Designing a minibinder against a CENP-V/GFA domain

The target was a CENP-V/GFA domain-containing protein from the Lecanorineae, a group of lichen-forming fungi, and the sequence used may be just one domain of it. The site was a patch of strands and the loops around them.

Target sequence: MSNSESPANVWYEANCHCGAIKYKVNVPSLETQKVTNCNCSICCKNGYLNVYPKRTDVVFHKGEDHMKGYLFGEERCMHKFCPTCGSSLFVDPHMDDPELIVVNVRMFKDIDVDKLELWKYDGFNRLQPRYDV

Starting binder, a 90-residue minibinder: GKRALRKRKLSKKEKRAIRESLKEQVAENENSKKLLEQISEDDLPDTAEAVQKAIFKAFAKSNSKENKAFAVHVQQGGLAQIDLIIEKLQ

Co-folded model of the target and the binder:
């Protein structure tokens, strides 16, 4: 009724496995949306389950500078991870544009991944070039 | 090389081919189709790099999850997808 077009956002606490990187993410409740499951090679290898907040909807408690990035292909998306424990945290598609960051919800505290509703996205057939993986 | 091709001015035929390829890529997503229909070939910038950036920004700003996912895929594919489209016109 009053705001059926834009469900209320909630803050999810998140951390990599070792706890070196801790942050919070402001997105609509995961119970009110489908989380993106892309089948492209990097998403498959890293186990990404994605939501797409603004960069300003991600606030670090600690460890932002601890992350390392992986670049491949045209080197336009940085795949950020914890170098201590290997957890895959973000895909940053444009470092100087605050409009979008890709957040791996597997890092969220206190969620049951098996209860997530998934939207299957066919990145494998849509994305060029393909990689030998 | 490919980087020099990305910076040269795109022809009208090349812009049309890029837009048609994007239409094929979003054919199954209603929100993405609607957004792309708002972008004519004449609205595309004059270089492959500027086109890629404009498409990413347009789709990333959308409130639609489908459009945001497409924006990320356009960004991940970078200019390689555009280069392939242009090469096929030869």

Every structure and binding outcome here was computed, and none was measured.

In the starting model, the binder's helix 5 lay across the site, running from the target's K34 and W119, past Y52 and Y121, to R76 and L127. Helix 4 met the target's P93 and L100, and the binder's R6 and E28 formed salt bridges with the target's E74 and R126, respectively. A script chose the swaps. Each variant was built on and compared with the baseline, the best design up to that point, and was carried forward only if it ranked higher.

1. A60G/K68F/F70L was predicted to underperform the baseline by a wide margin. The binder's A60, in helix 4, had rested on the target's L100. In helix 5, K68 had lain against the target's Y52 and L100, and F70 had only grazed Y121. The variant could not be docked with confidence, so there were no new contacts to read. Glycine tends to loosen a helix, and phenylalanine is stiffer and broader than lysine, but the loss could not be assigned to any one swap.

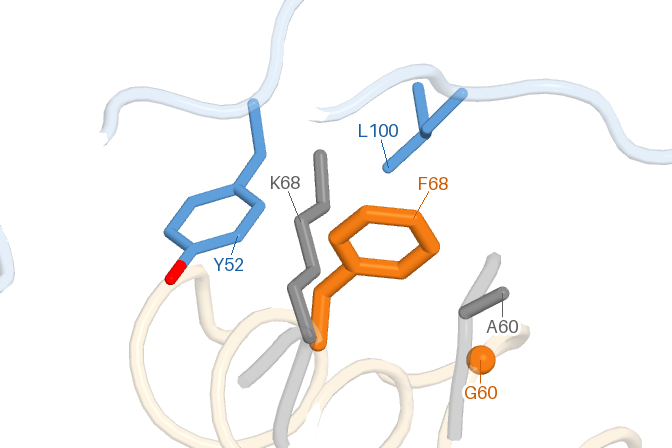
K68F and A60G near the target's Y52 and L100, with old side chains in gray, new ones in orange and target residues in blue. In every panel, a dashed line is a polar contact in that particular model; the discussion ignores those that don't recur across predictions.

2. With F56D, the binder was expected to hold the target far less avidly. The binder's F56, in helix 4, had packed against the target's P93, a favorable pairing of aromatic and proline rings. With aspartate there, no reliable pose emerged. A short, charged side chain presumably could not cover that nonpolar surface and would be costly to strip of water.

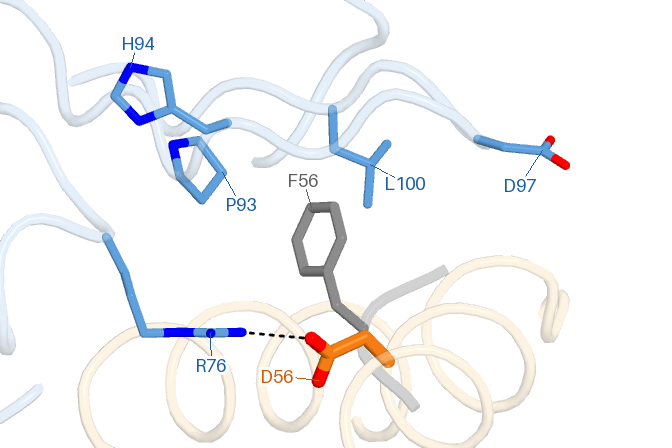
F56D with the target's P93, H94, D97 and L100.

3. E28K/Q76D/A80G probably impaired binding, going by the prediction. Reversing the charge at binder loop position 28 removed the salt bridge to the target's R126. In helix 5, Q76 had touched the target's C77 and L127 and hydrogen-bonded to H79, whereas the shorter aspartate kept only C77. Position 80 was marginal as either alanine or glycine. Both sets of lost contacts were plausible causes, and this variant could not separate them.

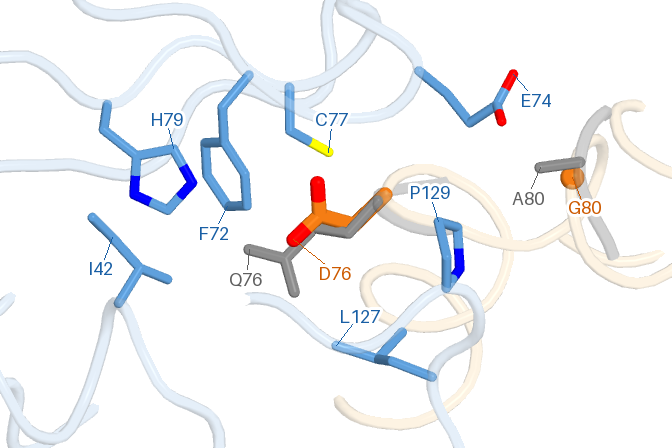
Q76D and A80G with the target's F72, E74, C77, H79, L127 and P129.

4. With A80L, the modelled association seemed to hold, and the starting design remained the baseline. The binder's A80 had only brushed the target's E74 and P129. Leucine reached far enough to pack on Q128 and P129, while the binder's Q76 lost its contact with the target's L127. There was evidently room for a larger side chain, though the added nonpolar contact brought no net gain.

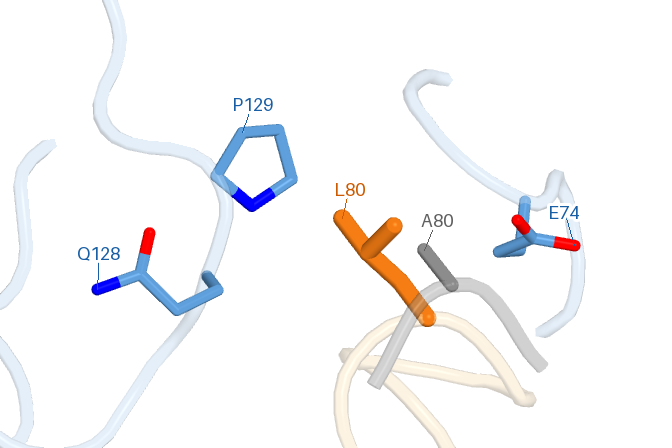
A80L with the target's E74, Q128 and P129.

5. Predicted binding after L79I remained comparable. The binder's L79, in helix 5, had lain against the target's R76, and isoleucine, which branches closer to the backbone, scarcely reached it. That suggested close packing on the arginine was not essential at this position.

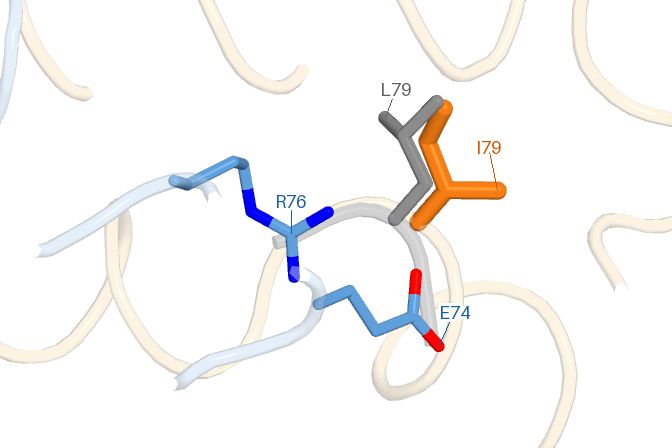
L79I with the target's E74 and R76.

6. F56T ranked below the baseline in predicted binding. Threonine lost the phenylalanine's contact with the target's P93 and only skimmed M95, and the pose shifted. The binder's V72 picked up the target's P93 and M95, and its Q25 reached R126. Meanwhile, three binder contacts went: R6 with the target's E74, K65 packing on K34, and E66 with W119. Taken with F56D, this suggested that the ring helped seat the whole binder.

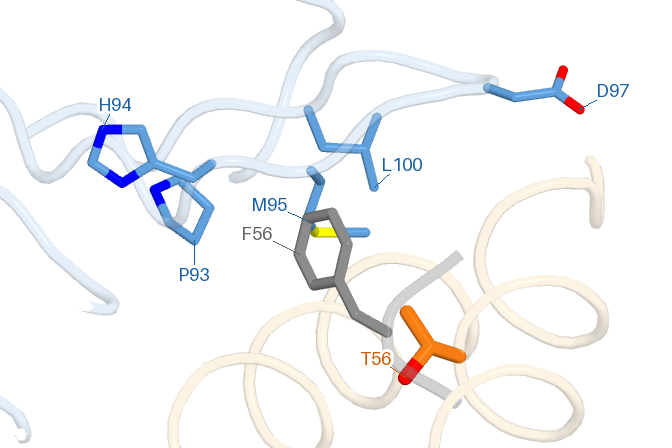
F56T with the target's P93, H94, M95, D97 and L100.

7. With E66N, the binder was predicted to bind much as before. The binder's E66, in helix 5, had packed on the target's W119, and asparagine touched both W119 and Y121. Elsewhere, the binder's E49 gained a salt bridge to the target's R76, and L79 met E74. The binder also lost the R6 bridge, the packing of K65 on the target's K34, and that of Q76 on L127. The negative charge at 66 appeared dispensable.

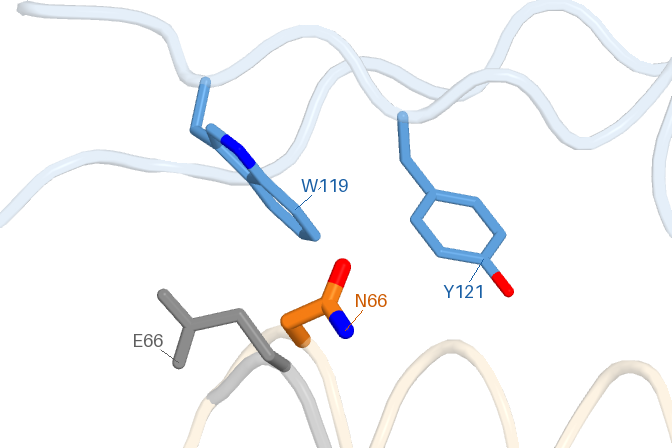
E66N with the target's W119 and Y121.

8. E49L probably made no difference to computed binding. Neither glutamate nor leucine at this helix 4 position kept a steady contact with the target, and the only gain was the binder's A80 settling on the target's P129. A nonpolar side chain apparently had nothing to pack against here.

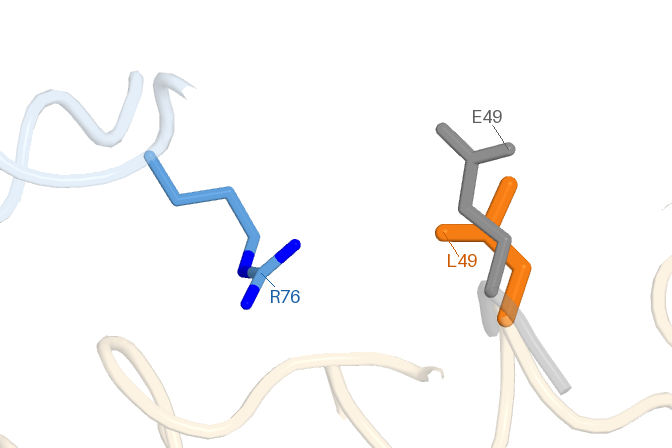
E49L with the target's R76.

9. With K68R/G77L/G78P, the predicted association seemed to deteriorate. Arginine kept the lysine's packing on the target's Y52 and L100 and added hydrogen bonds to the backbone of Y52, P53 and E99. Both helix 5 glycines had been marginal contacts. L77 now packed on the target's L127 and hydrogen-bonded through its backbone to R76, while P78 stayed marginal. The binder's V72 gained the target's P93, but the R6 bridge and the packing of K65 on the target's K34 disappeared. Proline lacks the amide hydrogen a helix needs, so strain may have outweighed the new bonds, although that swap was never tested alone.

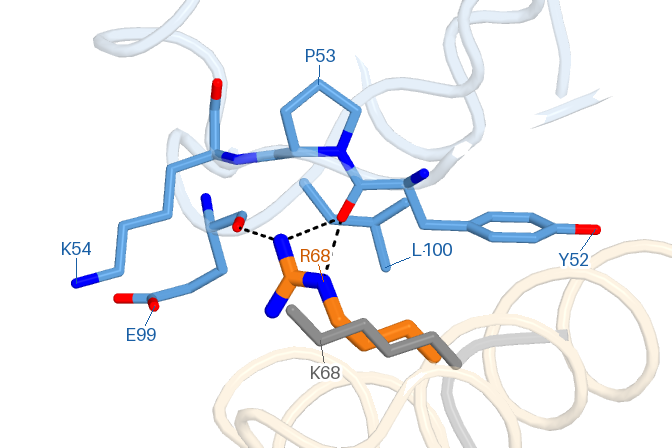
K68R with the target's Y52, P53, E99 and L100.

10. Predicted binding after A71E deteriorated sharply. The binder's A71, in helix 5, had made no steady contact with the target, yet glutamate there left the complex without a convincing pose. The contacts did not explain this. One possibility was that a larger, charged side chain disturbed the binder's own packing.

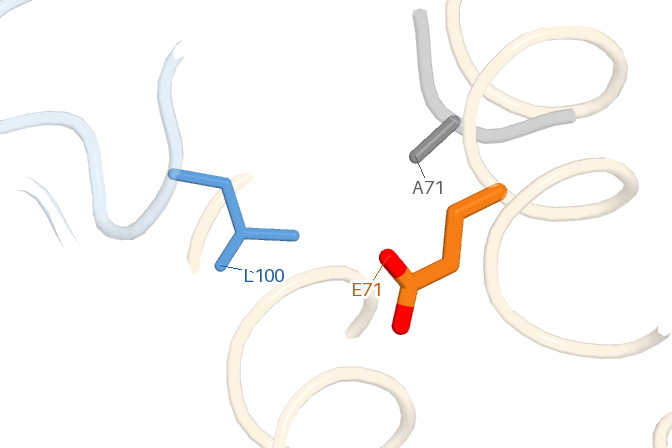
A71E with the target's L100.

11. K65A/A69V/A71P fell far short of the baseline in predicted binding. The binder's K65 had hydrogen-bonded to the target's Q33 and the backbone of K34, and packed on K34 and W119. A69 had sat against the target's W119 and Y121, while A71 had no steady partner. No trustworthy pose remained. All three swaps were suspects: alanine could not make the lysine's side-chain hydrogen bonds, valine added bulk close to aromatic rings, and proline could kink helix 5.

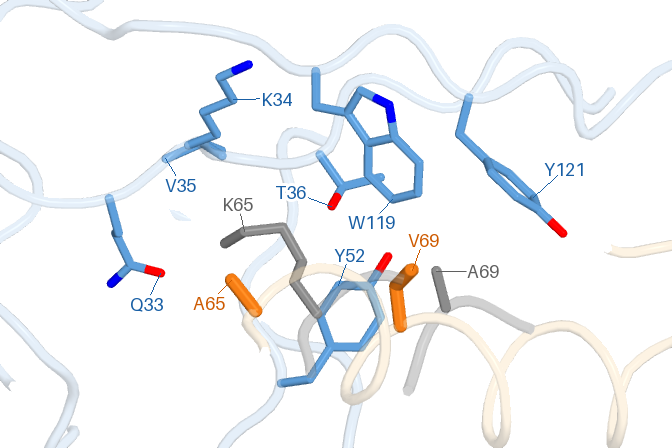
A69V and K65A with the target's Q33, K34, Y52, W119 and Y121.

12. With N29Q/K68I/Q81T, the binder was expected to bind less avidly. In the binder's loop, N29 had only grazed the target's W119 and R126, and the longer glutamine packed on W119. Isoleucine at 68 retained the target's Y52 and L100. Threonine at 81, in helix 5, kept the hydrogen bond to the target's R126 backbone but lost the packing on Q128. These modest changes did not single out a cause.

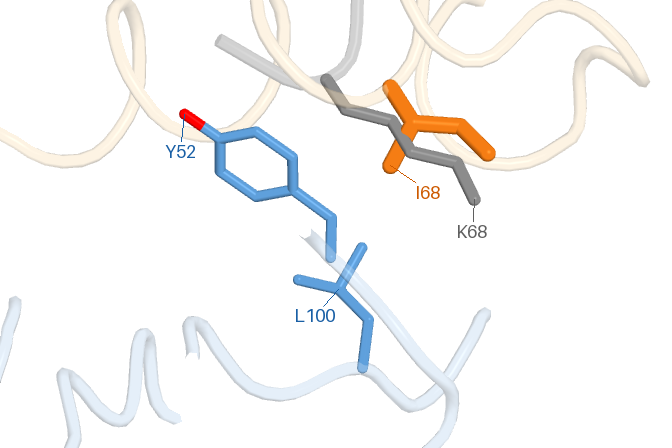
K68I with the target's Y52 and L100.

13. K68W probably impaired binding severely, according to the model. Tryptophan still packed on the target's Y52 and L100, but contacts were lost along helix 5: the binder's K65 no longer packed on the target's K34, nor A69 on Y121, nor Q76 on L127. The bulky ring may have propped the helix away from the surface. Every variant that replaced K68 had ranked lower, though only this one isolated the position.

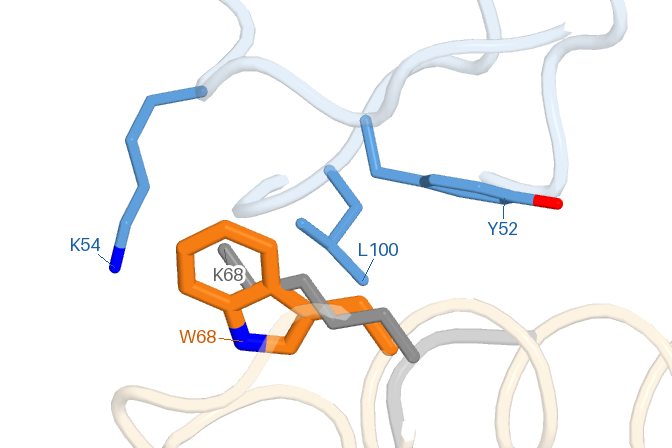
K68W with the target's Y52, K54 and L100.

14. With A80E, the modelled association seemed to improve, and this variant became the baseline. Glutamate packed on the target's E74 and P129, which alanine had only brushed, and the binder's L84 gained a contact with the target's Q128. The swap also put two negative charges close together, at binder E80 and target E74, which would ordinarily be a penalty. Since leucine had added packing without benefit, a long polar side chain may have suited this edge better, but the contacts did not fully explain the gain.

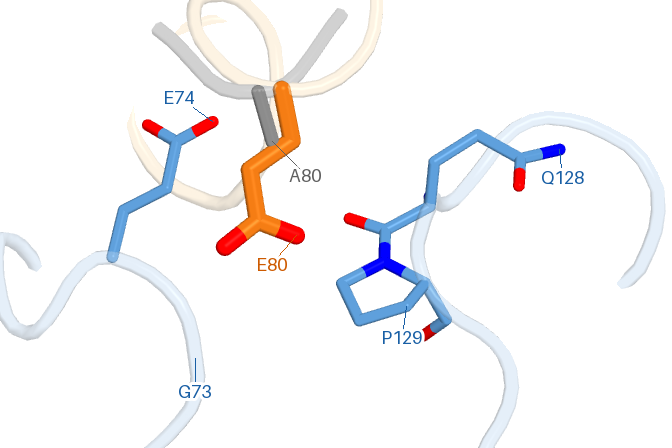
A80E with the target's G73, E74, Q128 and P129.

15. Predicted binding after F56R deteriorated markedly. In the new baseline, the binder's F56 covered the target's P93, M95 and L100. Arginine kept only M95, adding a salt bridge to D96 and a hydrogen bond to its backbone. The binder's K53 also lost the target's M95, K61 lost P98, and A69 lost Y121. As with aspartate and threonine, a polar side chain seemed a poor substitute for the ring on this nonpolar patch, even with a charged partner in reach.

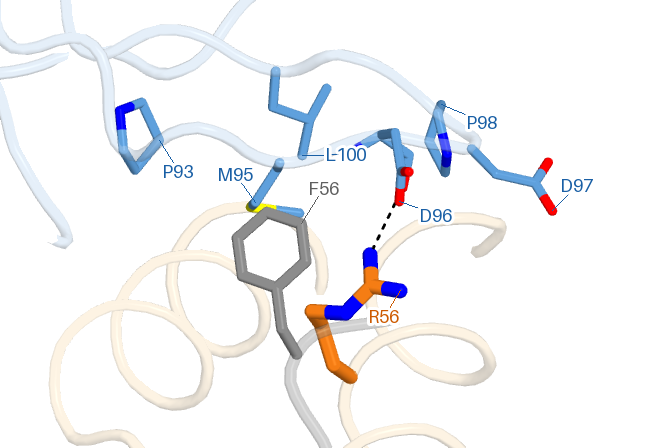
F56R with the target's P93, M95, D96 and L100.

16. L79F was predicted to underperform the baseline. Phenylalanine packed on the target's R76 as leucine had, and the binder's Q81 regained a hydrogen bond to the target's R126 backbone, so the contacts offered no clear reason. Given that isoleucine had been tolerated, the position may have preferred a medium-sized aliphatic side chain to a ring.

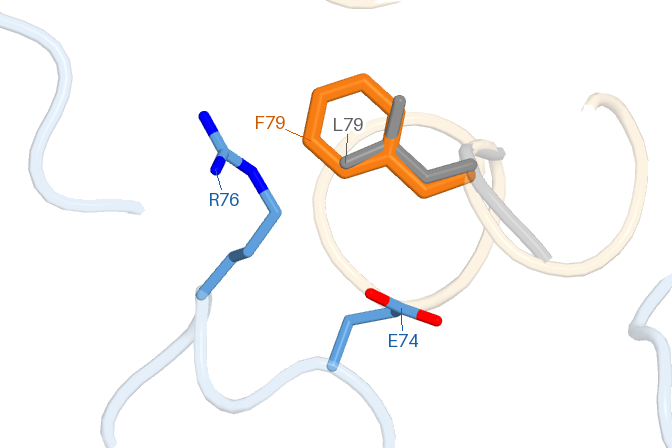
L79F with the target's E74 and R76.

17. With L22F/N29E/L84K, the binder was expected to bind more avidly, and all three swaps joined A80E in the baseline. In helix 2, L22 had lacked a steady partner, whereas phenylalanine reached the target's L127. Glutamate at 29 turned a glancing contact into packing and a salt bridge with the target's R126. Lysine at 84 gave up the leucine's contact with the target's Q128. The binder's Q25 traded its hydrogen bond to the target's R126 for packing and a hydrogen bond at L127, and K65 gained Y52, while F56 lost L100 and A60 lost P98. A firmer grip on the target's R126–L127 loop was a likely explanation, but no single swap could be credited.

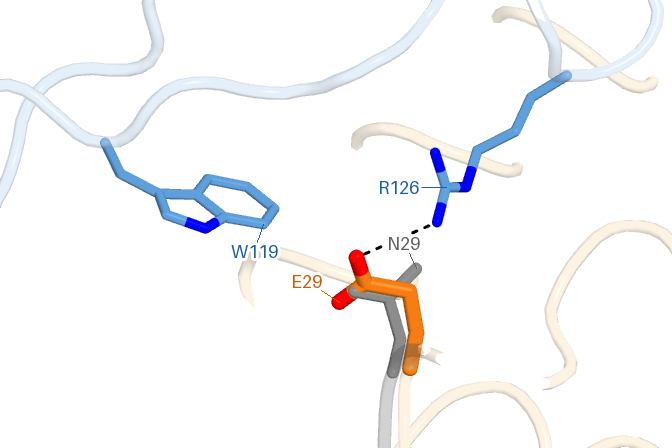
N29E with the target's W119 and R126.

18. R6E/A69L/Q76L probably weakened binding greatly, as modelled. In helix 1, glutamate exchanged the arginine's salt bridge to the target's E74 for one to R76. Leucine at 69 added the target's T36 and W119 to Y52 and Y121. Leucine at 76 kept the target's F72 and C77 and added G73, but lost a backbone hydrogen bond to R76. The binder's K68 gained a hydrogen bond to the target's Y52 backbone, and H73 met L127, yet F22 and Q25 both let go of L127. Extra bulk under helix 5 may have pushed helix 2 off that loop, though the three swaps could not be disentangled.

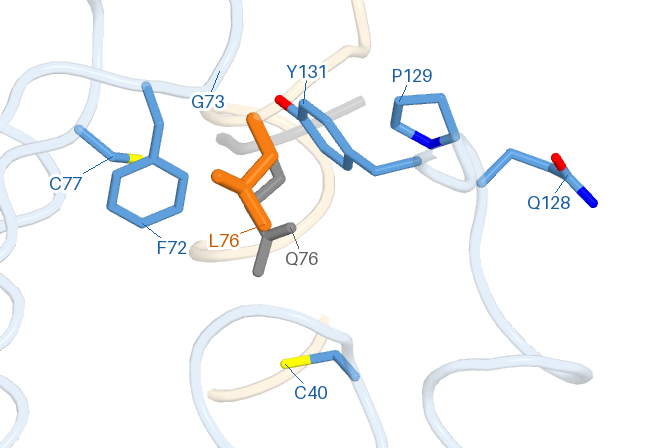
Q76L with the target's F72, G73 and C77.

The best design overall was variant 17, which carried L22F/N29E/A80E/L84K. Its interface was modelled with confidence, and it was predicted to bind far better than the starting design.

Final binder: GKRALRKRKLSKKEKRAIRESFKEQVAEEENSKKLLEQISEDDLPDTAEAVQKAIFKAFAKSNSKENKAFAVHVQQGGLEQIDKIIEKLQ

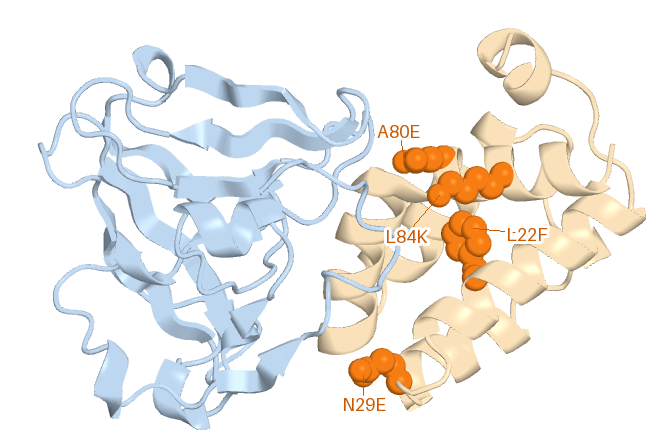
The whole final complex, with the target in pale blue, the binder in pale orange and side chains that differ from the start as orange spheres.

For this target, the predictions favored a closely seated helix 5. The binder's K65 hydrogen-bonded to the target's Q33 and K34, slender K68 lay on Y52 and L100, and small A69 and V72 fitted against Y52, Y121 and V102. Farther along, the binder's H73, Q75 and Q76 combined packing with hydrogen bonds around the target's G123, R126, R76 and C77. Beside this helix, phenylalanine was favored at binder position 56, over the target's P93 and M95. The gains came at the edge of the site, from glutamate at 80 and from a set of swaps that put an aromatic ring at 22 against the target's L127 and an acid at 29 against R126. Binder positions 49 and 66 tolerated the swaps tried, and 79 accepted leucine or isoleucine.

The predictions disfavored polar or charged side chains at 56, bulky rings at 68 or 79, and glutamate at 71. They also argued against enlarging A69, replacing Q76 or putting proline in helix 5, although that evidence came only from combined swaps. Extra contacts at one position often brought no predicted benefit, particularly when others were lost elsewhere along the interface.